Engineer: The target is DNA polymerase III subunit psi from Gammaproteobacteria: MQSRNEYLEALGIPDFLYSKIELVPETSAPLSFMVIELSSKDSFCETGKTRDLLVKMLASIELNLNNIHLASVELSSLDSFIKENPAQVVLVMDSTFKSDKPSLFSTYHPRDVIKDSSLKRDTWEILKRVKQCLK

The starting minibinder is: SSPAARRLKRALKSGMSDEELLDALYEIHYDLVEEEEEASGAAKKRIKRTIKIVRIIKRILKIRIAASQ

Structure prediction before any mutation:
């Protein structure tokens, strides 16, 4: 008879971990983090596959939308937008953007990662650096 | 079948410190997200359950690390 315990045993995870987790609420201090796209094509500011992937990628570094500002901003307005909305870390997700500032990160947009899985490693390396900055 | 899930199983049995295991779990979590995106059907459901378990283990490790400070 299959059970949750059999699933956990297949993964090598002791049963008692489930009980402890139910007793301890998840908490973390909010961190100021802004994620910007430069195009509304397959926008992560709208519901859809692109947003779903972004949320999951950010969850892997323990960031959730409650602590993150998502924005679509045209390149011509980017500098003024960042100045008016200061954040500890800014990530621009656009393949054509190259940051020339140390506090501004750039990587591929999730729509590009969906189409070309080879970009996932480069994207992960940037996300690791973002996480280190937010410590 | 899931490479990241096999890596998770090995990491849990490896005798790593809590801090080392937590670091490994961040990368495993990201790899599971990738695998979920490419999967369908029952495989996708299994990956989603594995991700939930990884989130759970991360929370427990962070609590144990903080308690040892």
């Amino acid at each position: 008879m299959q059970s949750r315990n059999e699933y956990l045993e297949a993964l090598g995870i002791p049963d008692f971990l489930y009980s402890k987790i139910e007793l301890v609420p998840e908490t973390s201090a909010p961190l100021s983090f802004m994620v910007i796209e430069l195009s509304s094509k397959d926008s992560f500011c709208e519901t859809g596959k692109t947003r779903d992937l972004l949320v999951k990628m950010l969850a892997s570094i323990e960031l959730n939308l409650n602590n993150i500002h998502l924005a679509s901003v045209e390149l011509s307005s980017l500098d003024s937008f960042i100045k008016e909305n200061p954040a500890q870390v800014v990530l621009v997700m656009d393949s054509t953007f190259k940051s020339d500032k140390p506090s501004l990160f750039s990587t591929y947009h999730p729509r590009d990662v969906i189409k070309d899985s080879s970009l996932k490693r480069d994207t992960w390396e940037i996300l690791k650096r973002v996480k280190q900055c937010l410590k | 079948s899931s490479p990241a899930a096999r890596r998770l199983k090995r990491a849990l049995k490896s005798g790593m410190s809590d801090e080392e295991l937590l670091d490994a779990l961040y990368e495993i979590h990201y790899d599971l997200v990738e695998e979920e995106e490419e999967a369908s059907g029952a495989a996708k459901k299994r990956i989603k359950r594995t991700i939930k378990i990884v989130r759970i283990i991360k929370r427990i490790l962070k609590i144990r690390i903080a308690a040892s400070q």

Where do they meet?

Analyst: Binder helix 2 lies against a mostly helical site that includes target K56, M57, S60, E62, K120 and W124. Helix 3 reaches target S60, E62 and residues nearer the N terminus. Nothing here is measured; all structures and binding outcomes are model predictions.

Engineer: Is Y to F at position 30 bad news for binding?

Analyst: Yes, predicted binding is worse. Binder Y30, on helix 2, rests against target M57, S60, K120, W124 and L127 and hydrogen bonds to the K120 backbone. Phenylalanine lacks the hydroxyl for that bond, which may be why no reliable pose emerges.

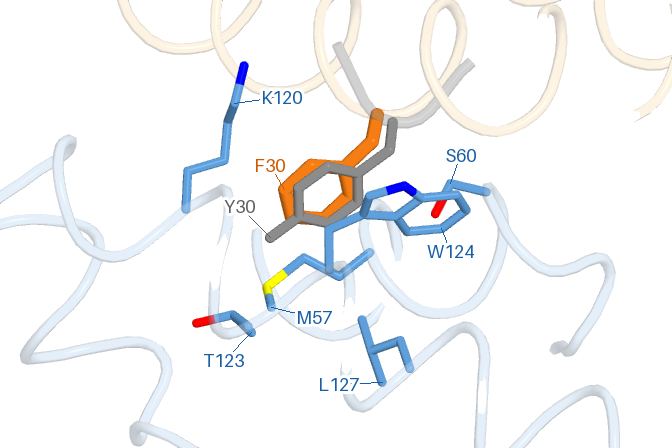
Y to F at position 30, old side chain gray and new orange, with target residues including M57, K120 and W124 in blue. In every panel, a dashed line is a polar contact in that particular model; the text follows the consensus of the predictions, so the two can differ.

Engineer: What is expected of Y to I at position 26?

Analyst: Binding is likely comparable, so the start remains the current lead. Isoleucine keeps this helix 2 position against target I61 and W124 but gives up K131 and the hydrogen bond to E62, suggesting that bond is dispensable.

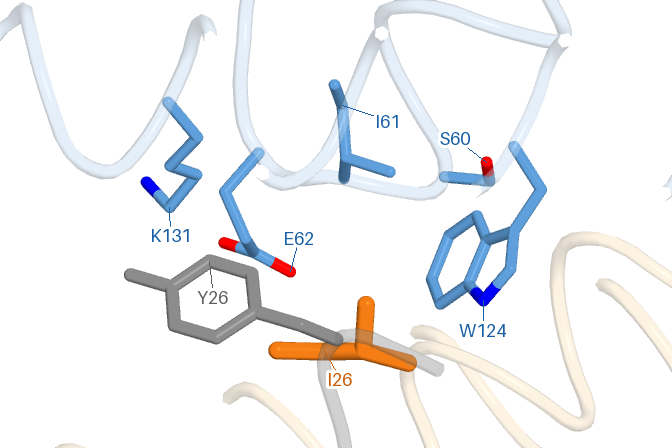
Y to I at position 26, with target I61, E62, W124 and K131.

Engineer: Does H to N at position 29 enhance binding?

Analyst: No, it reduces predicted binding. Binder H29 leans on target S60, and the variant cannot be placed with confidence. The smaller asparagine may cover that spot less well than a ring.

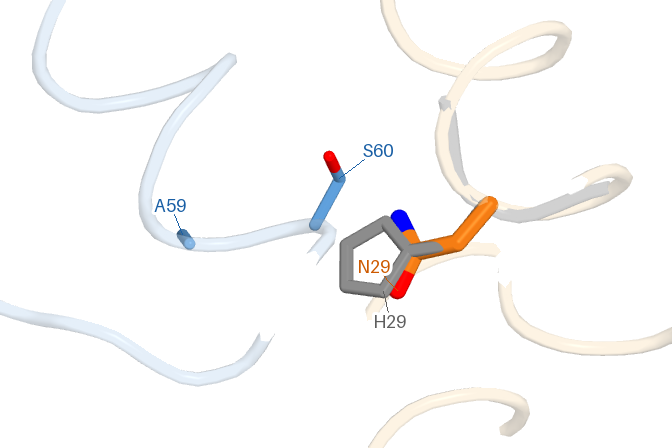
H to N at position 29, with target A59 and S60.

Engineer: Suppose we swap H to Y at position 29 and R to Y at position 46. An upgrade?

Analyst: No, a predicted downgrade. Binder H29 touches target S60, while R46 on helix 3 has no steady partner. The variant has no dependable pose, so neither swap can be singled out.

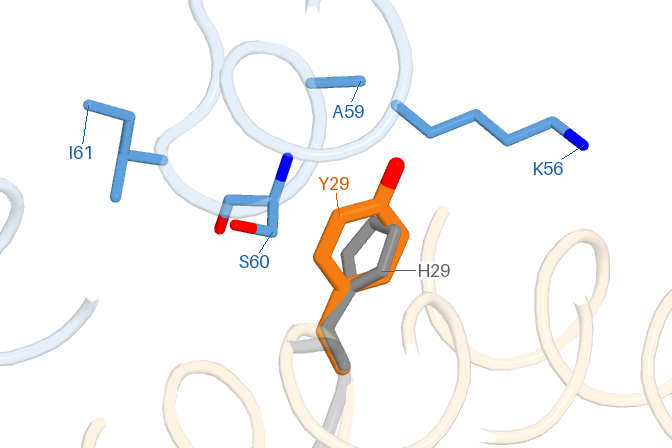
H to Y at position 29, overlaid on the earlier pose, with target K56, A59, S60 and I61.

Engineer: Is V to E at position 33, with R to M at position 49, bad news?

Analyst: Neither good nor bad, by the prediction. Binder E33 keeps valine's contact with target K56 and adds a salt bridge, but binder E36 stops packing there, perhaps offsetting it. Binder position 49 makes no steady contact either way.

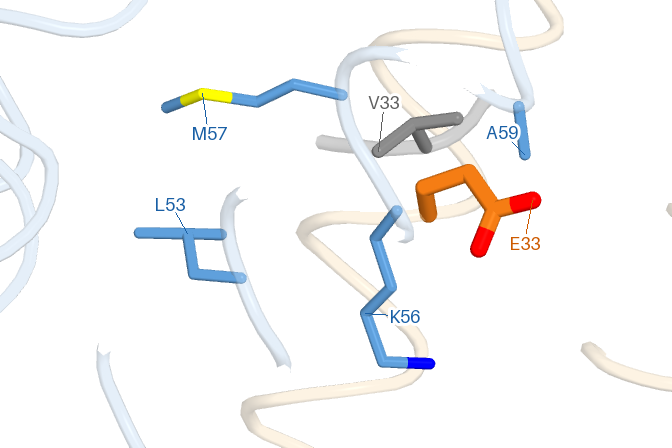
V to E at position 33, with target L53, K56, M57 and A59.

Engineer: How should R to F at position 59 compare with the current lead?

Analyst: Binding is likely impaired. Binder R59, on helix 3, touches target E26 and hydrogen bonds to the backbone of target V24. Phenylalanine cannot donate that bond, a possible reason the pose becomes uncertain.

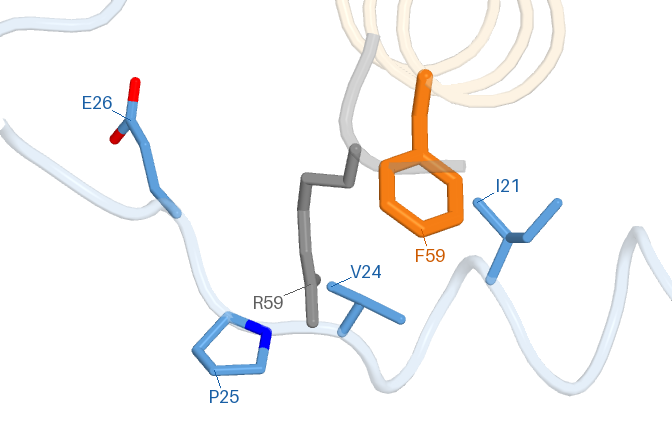
R to F at position 59, with target I21, V24, P25 and E26.

Engineer: Does E to I at position 27 strengthen binding?

Analyst: No, modelled binding weakens. Binder E27 lies against target W124. Isoleucine might seem a good neighbor for tryptophan, but no trustworthy pose results, and the contacts do not say why.

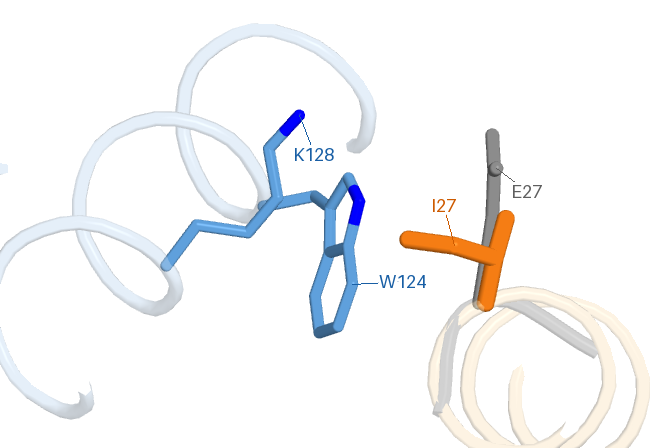
E to I at position 27, overlaid on the earlier pose, with target W124 and K128.

Engineer: Would E to F at position 34 be an upgrade?

Analyst: Yes, a large predicted upgrade, and it becomes the current lead. Binder E34, on helix 2, forms a salt bridge with target K120. Phenylalanine still touches K120 and also reaches target L53, M57, V113 and I114. Burying that hydrophobic patch probably outweighs the lost charge pair. The pose shifts, bringing binder E37 against target I114.

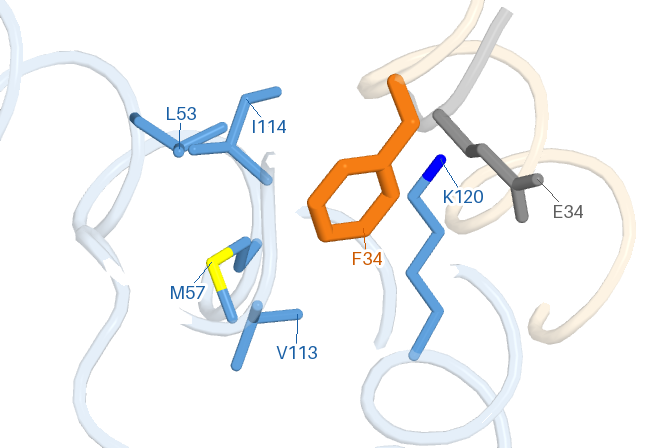
E to F at position 34, with target L53, M57, V113, I114 and K120.

Engineer: Is Y to K at position 26, with Y to M at position 30, bad news for that lead?

Analyst: Yes, predicted binding is far worse. Binder position 26 loses target I61 and E62, while position 30 loses target L127 and the K120 backbone bond. The pose moves, and binder F34 leaves target I114. Two flexible chains may fill the space less well than two rings.

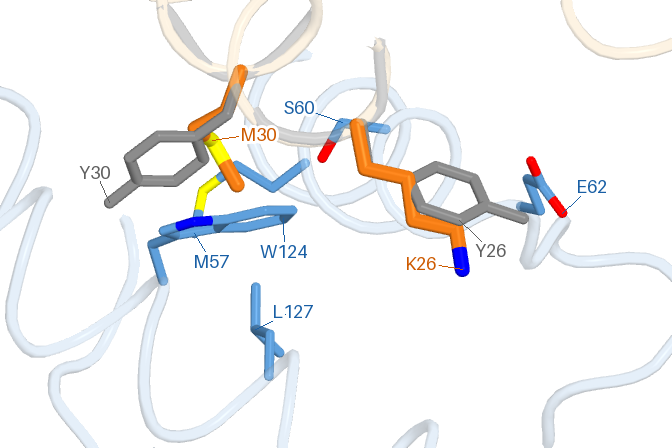
Y to K at position 26 and Y to M at position 30, old binder overlaid on the new pose, with target M57, E62 and W124.

Engineer: Give me the outlook for Y to R at position 30 with E to I at position 37.

Analyst: Likely far weaker than the current lead. Arginine loses tyrosine's backbone bond and most of its packing, and sits near target R121, where repulsion is plausible. In the shifted pose, binder position 37 trades target I114 for L53.

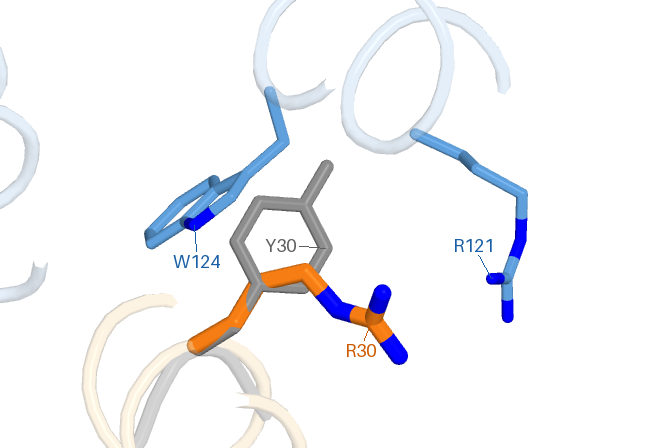
Y to R at position 30, old binder overlaid on the new pose, with target R121 and W124.

Engineer: Does E to P at position 37, with E to I at position 38, enhance binding?

Analyst: No, it lowers computed binding. In the current lead, binder E37 touches target I114 and binder E38 pairs with target K120. Neither replacement holds a contact, and binder F34 slips off I114 as the pose shifts. Proline may also distort helix 2.

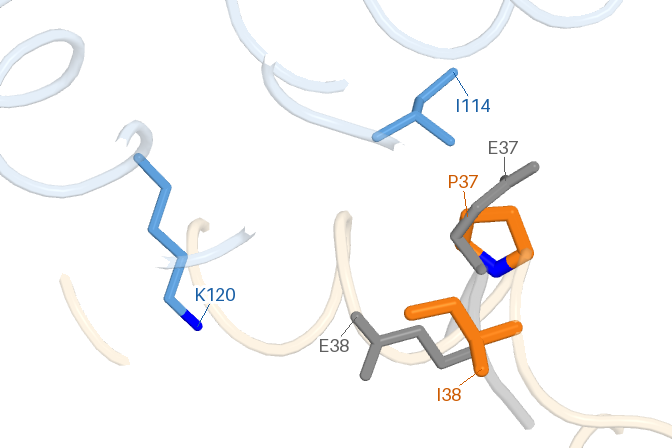
E to P at position 37 and E to I at position 38, with target I114 and K120.

Engineer: Suppose we combine Y to F at position 30 and F to Q at position 34. An upgrade?

Analyst: No, a large predicted downgrade. The pose shifts, and binder F30 keeps its packing but lacks the backbone bond. Binder Q34 retains only target K120, abandoning the hydrophobic patch. Both losses agree with the earlier single swaps.

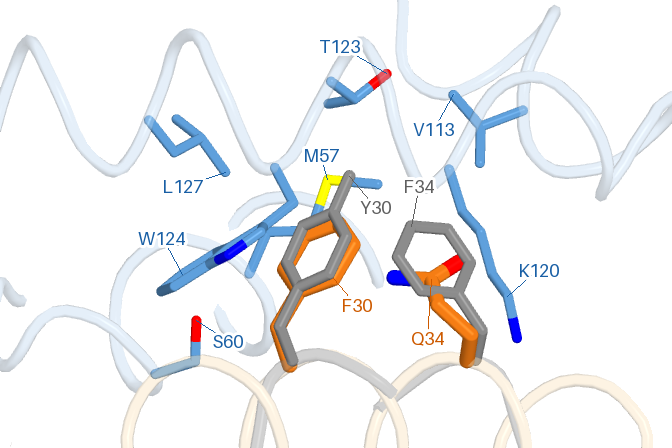
Y to F at position 30 and F to Q at position 34, old binder overlaid on the new pose, with target M57, V113, K120 and W124.

Engineer: Is Y to R at position 26, with E to Y at position 37, bad news?

Analyst: No, good news: predicted binding improves, and both join F34 in the current lead. Binder R26 replaces a hydrogen bond to target E62 with a salt bridge, though it loses I61 and sits near the positive K131. Binder Y37 keeps target I114 and adds K49 and L53, extending the covered patch. Binder K58 and K62 also gain contact with target E62. Either swap could be responsible.

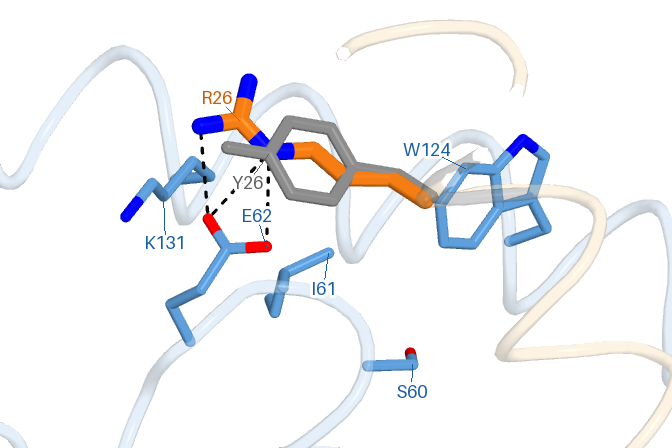
Y to R at position 26, with target I61, E62, W124 and K131.

Engineer: What is expected of V to Y at position 33 with F to Y at position 34?

Analyst: Binding is likely much impaired. Binder Y33 keeps target K56 and adds S60, but binder Y34 loses target M57 and I114. A hydroxyl may suit that nonpolar patch poorly, though bulk at position 33 could contribute.

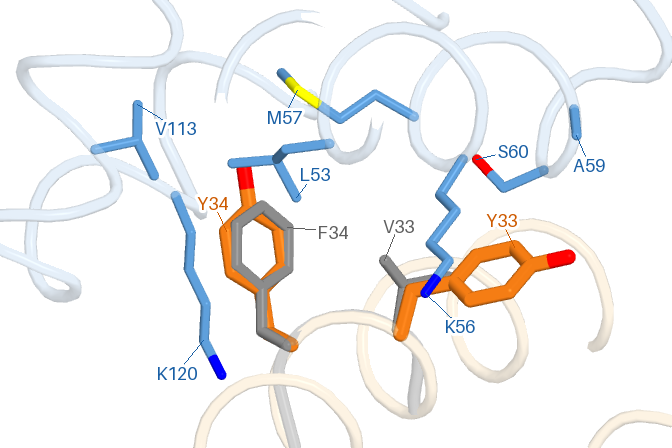
V to Y at position 33 and F to Y at position 34, old binder overlaid on the new pose, with target L53, K56, M57 and V113.

Engineer: Does E to A at position 36 enhance binding?

Analyst: No, predicted binding is essentially unaltered. Alanine drops the salt bridge to target K56, which apparently adds little, as is common for surface charge pairs. The current lead keeps E36.

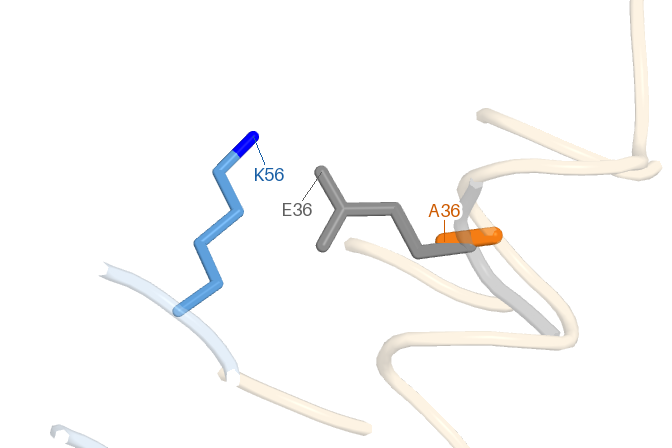
E to A at position 36, with target K56.

Engineer: Would Y to W at position 30, with V to D at position 33, be an upgrade?

Analyst: No, a steep predicted downgrade, with no reliable pose. Tryptophan may not fit tyrosine's space or reproduce its bond to target K120. Aspartate could pair with target K56, which valine touches, but it is a poor helix former.

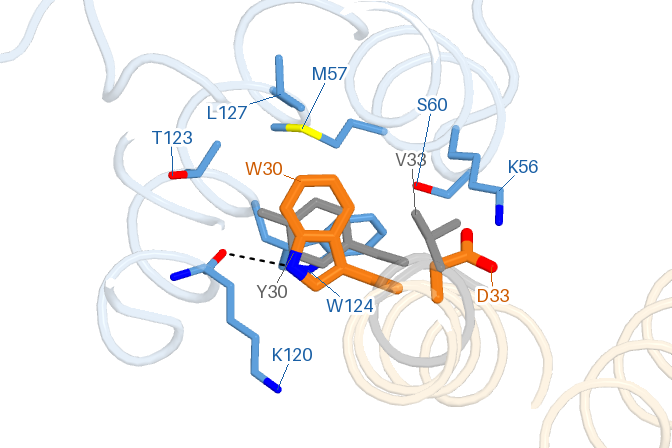
Y to W at position 30 and V to D at position 33, with target K56, M57, K120 and W124.

Engineer: Is D to Q at position 31 bad news?

Analyst: No, it is predicted to be neutral and is not kept. Binder D31 loses its salt bridge to target R121, as does binder E27, so pairing with that arginine seems optional.

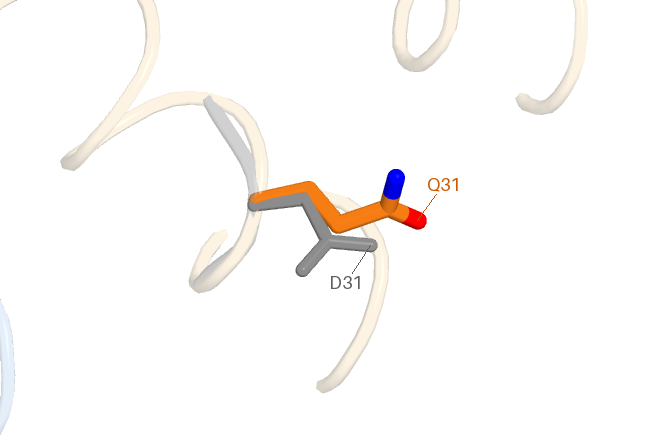
D to Q at position 31, old binder overlaid on the new pose, with no target residue near enough to draw.

Engineer: How should R to P at position 26, with Y to M at position 37, compare?

Analyst: Likely comparable, so the current lead stands. Binder P26 keeps target W124 and loses both the E62 bridge and the like charge near K131, which may cancel. Binder M37 still covers target L53 and I114, suggesting a ring is unnecessary there.

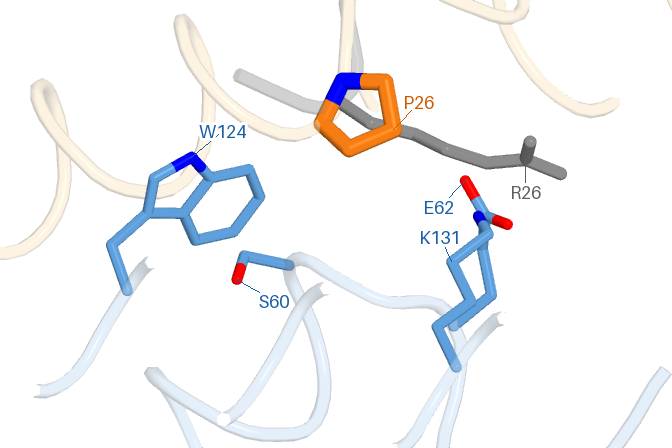
R to P at position 26, old binder overlaid on the new pose, with target S60, E62, W124 and K131.

Engineer: Does F to Y at position 34, with K to L at position 58, enhance binding?

Analyst: No, it sharply reduces predicted binding. Binder Y34 again loses target I114. On helix 3, leucine gives up lysine's bond to the target S60 backbone and its salt bridge to E62, which it only grazes. The hydroxyl is suspect again, but neither variant isolates it.

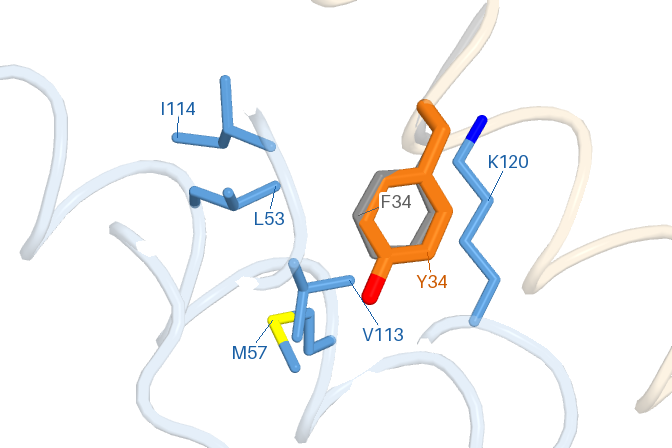
F to Y at position 34, with target L53, M57, V113, I114 and K120.

Engineer: Which design comes out best overall?

Analyst: The one carrying Y to R at position 26, E to F at position 34 and E to Y at position 37. It has a confidently modelled interface and is predicted to bind far better than the start: SSPAARRLKRALKSGMSDEELLDALREIHYDLVFEEYEASGAAKKRIKRTIKIVRIIKRILKIRIAASQ

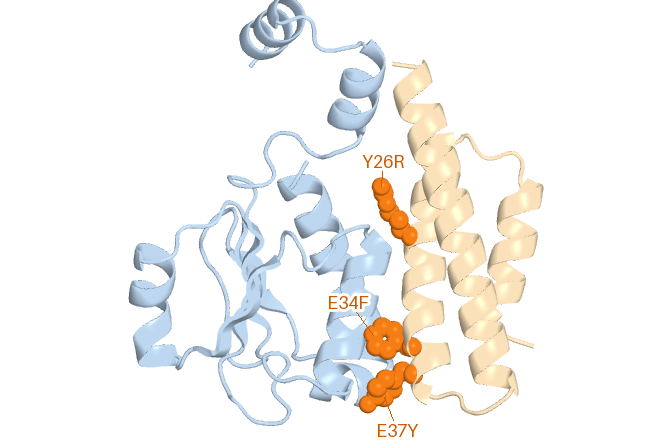
The final complex, target pale blue and binder pale orange, with side chains that differ from the start as orange spheres.

Engineer: So what does this target want from a binder?

Analyst: The predictions favor two anchors on helix 2: phenylalanine at position 34 on the hydrophobic patch of target L53, M57, V113 and I114, and tyrosine at position 30, beside target W124 and bonded to the K120 backbone. Tyrosine or methionine at binder position 37 appears to extend the patch coverage. Binder R26, K58 and K62 offer positive charge to target E62, though position 26 accepts quite different side chains, and the salt bridges from positions 31 and 36 seem expendable.

The predictions argue against replacing binder Y30, putting polar groups at position 34 and, more tentatively, placing proline at position 37. Binder E27, H29 and R59 also deserve caution, since a single swap at each weakens predicted binding in the starting design.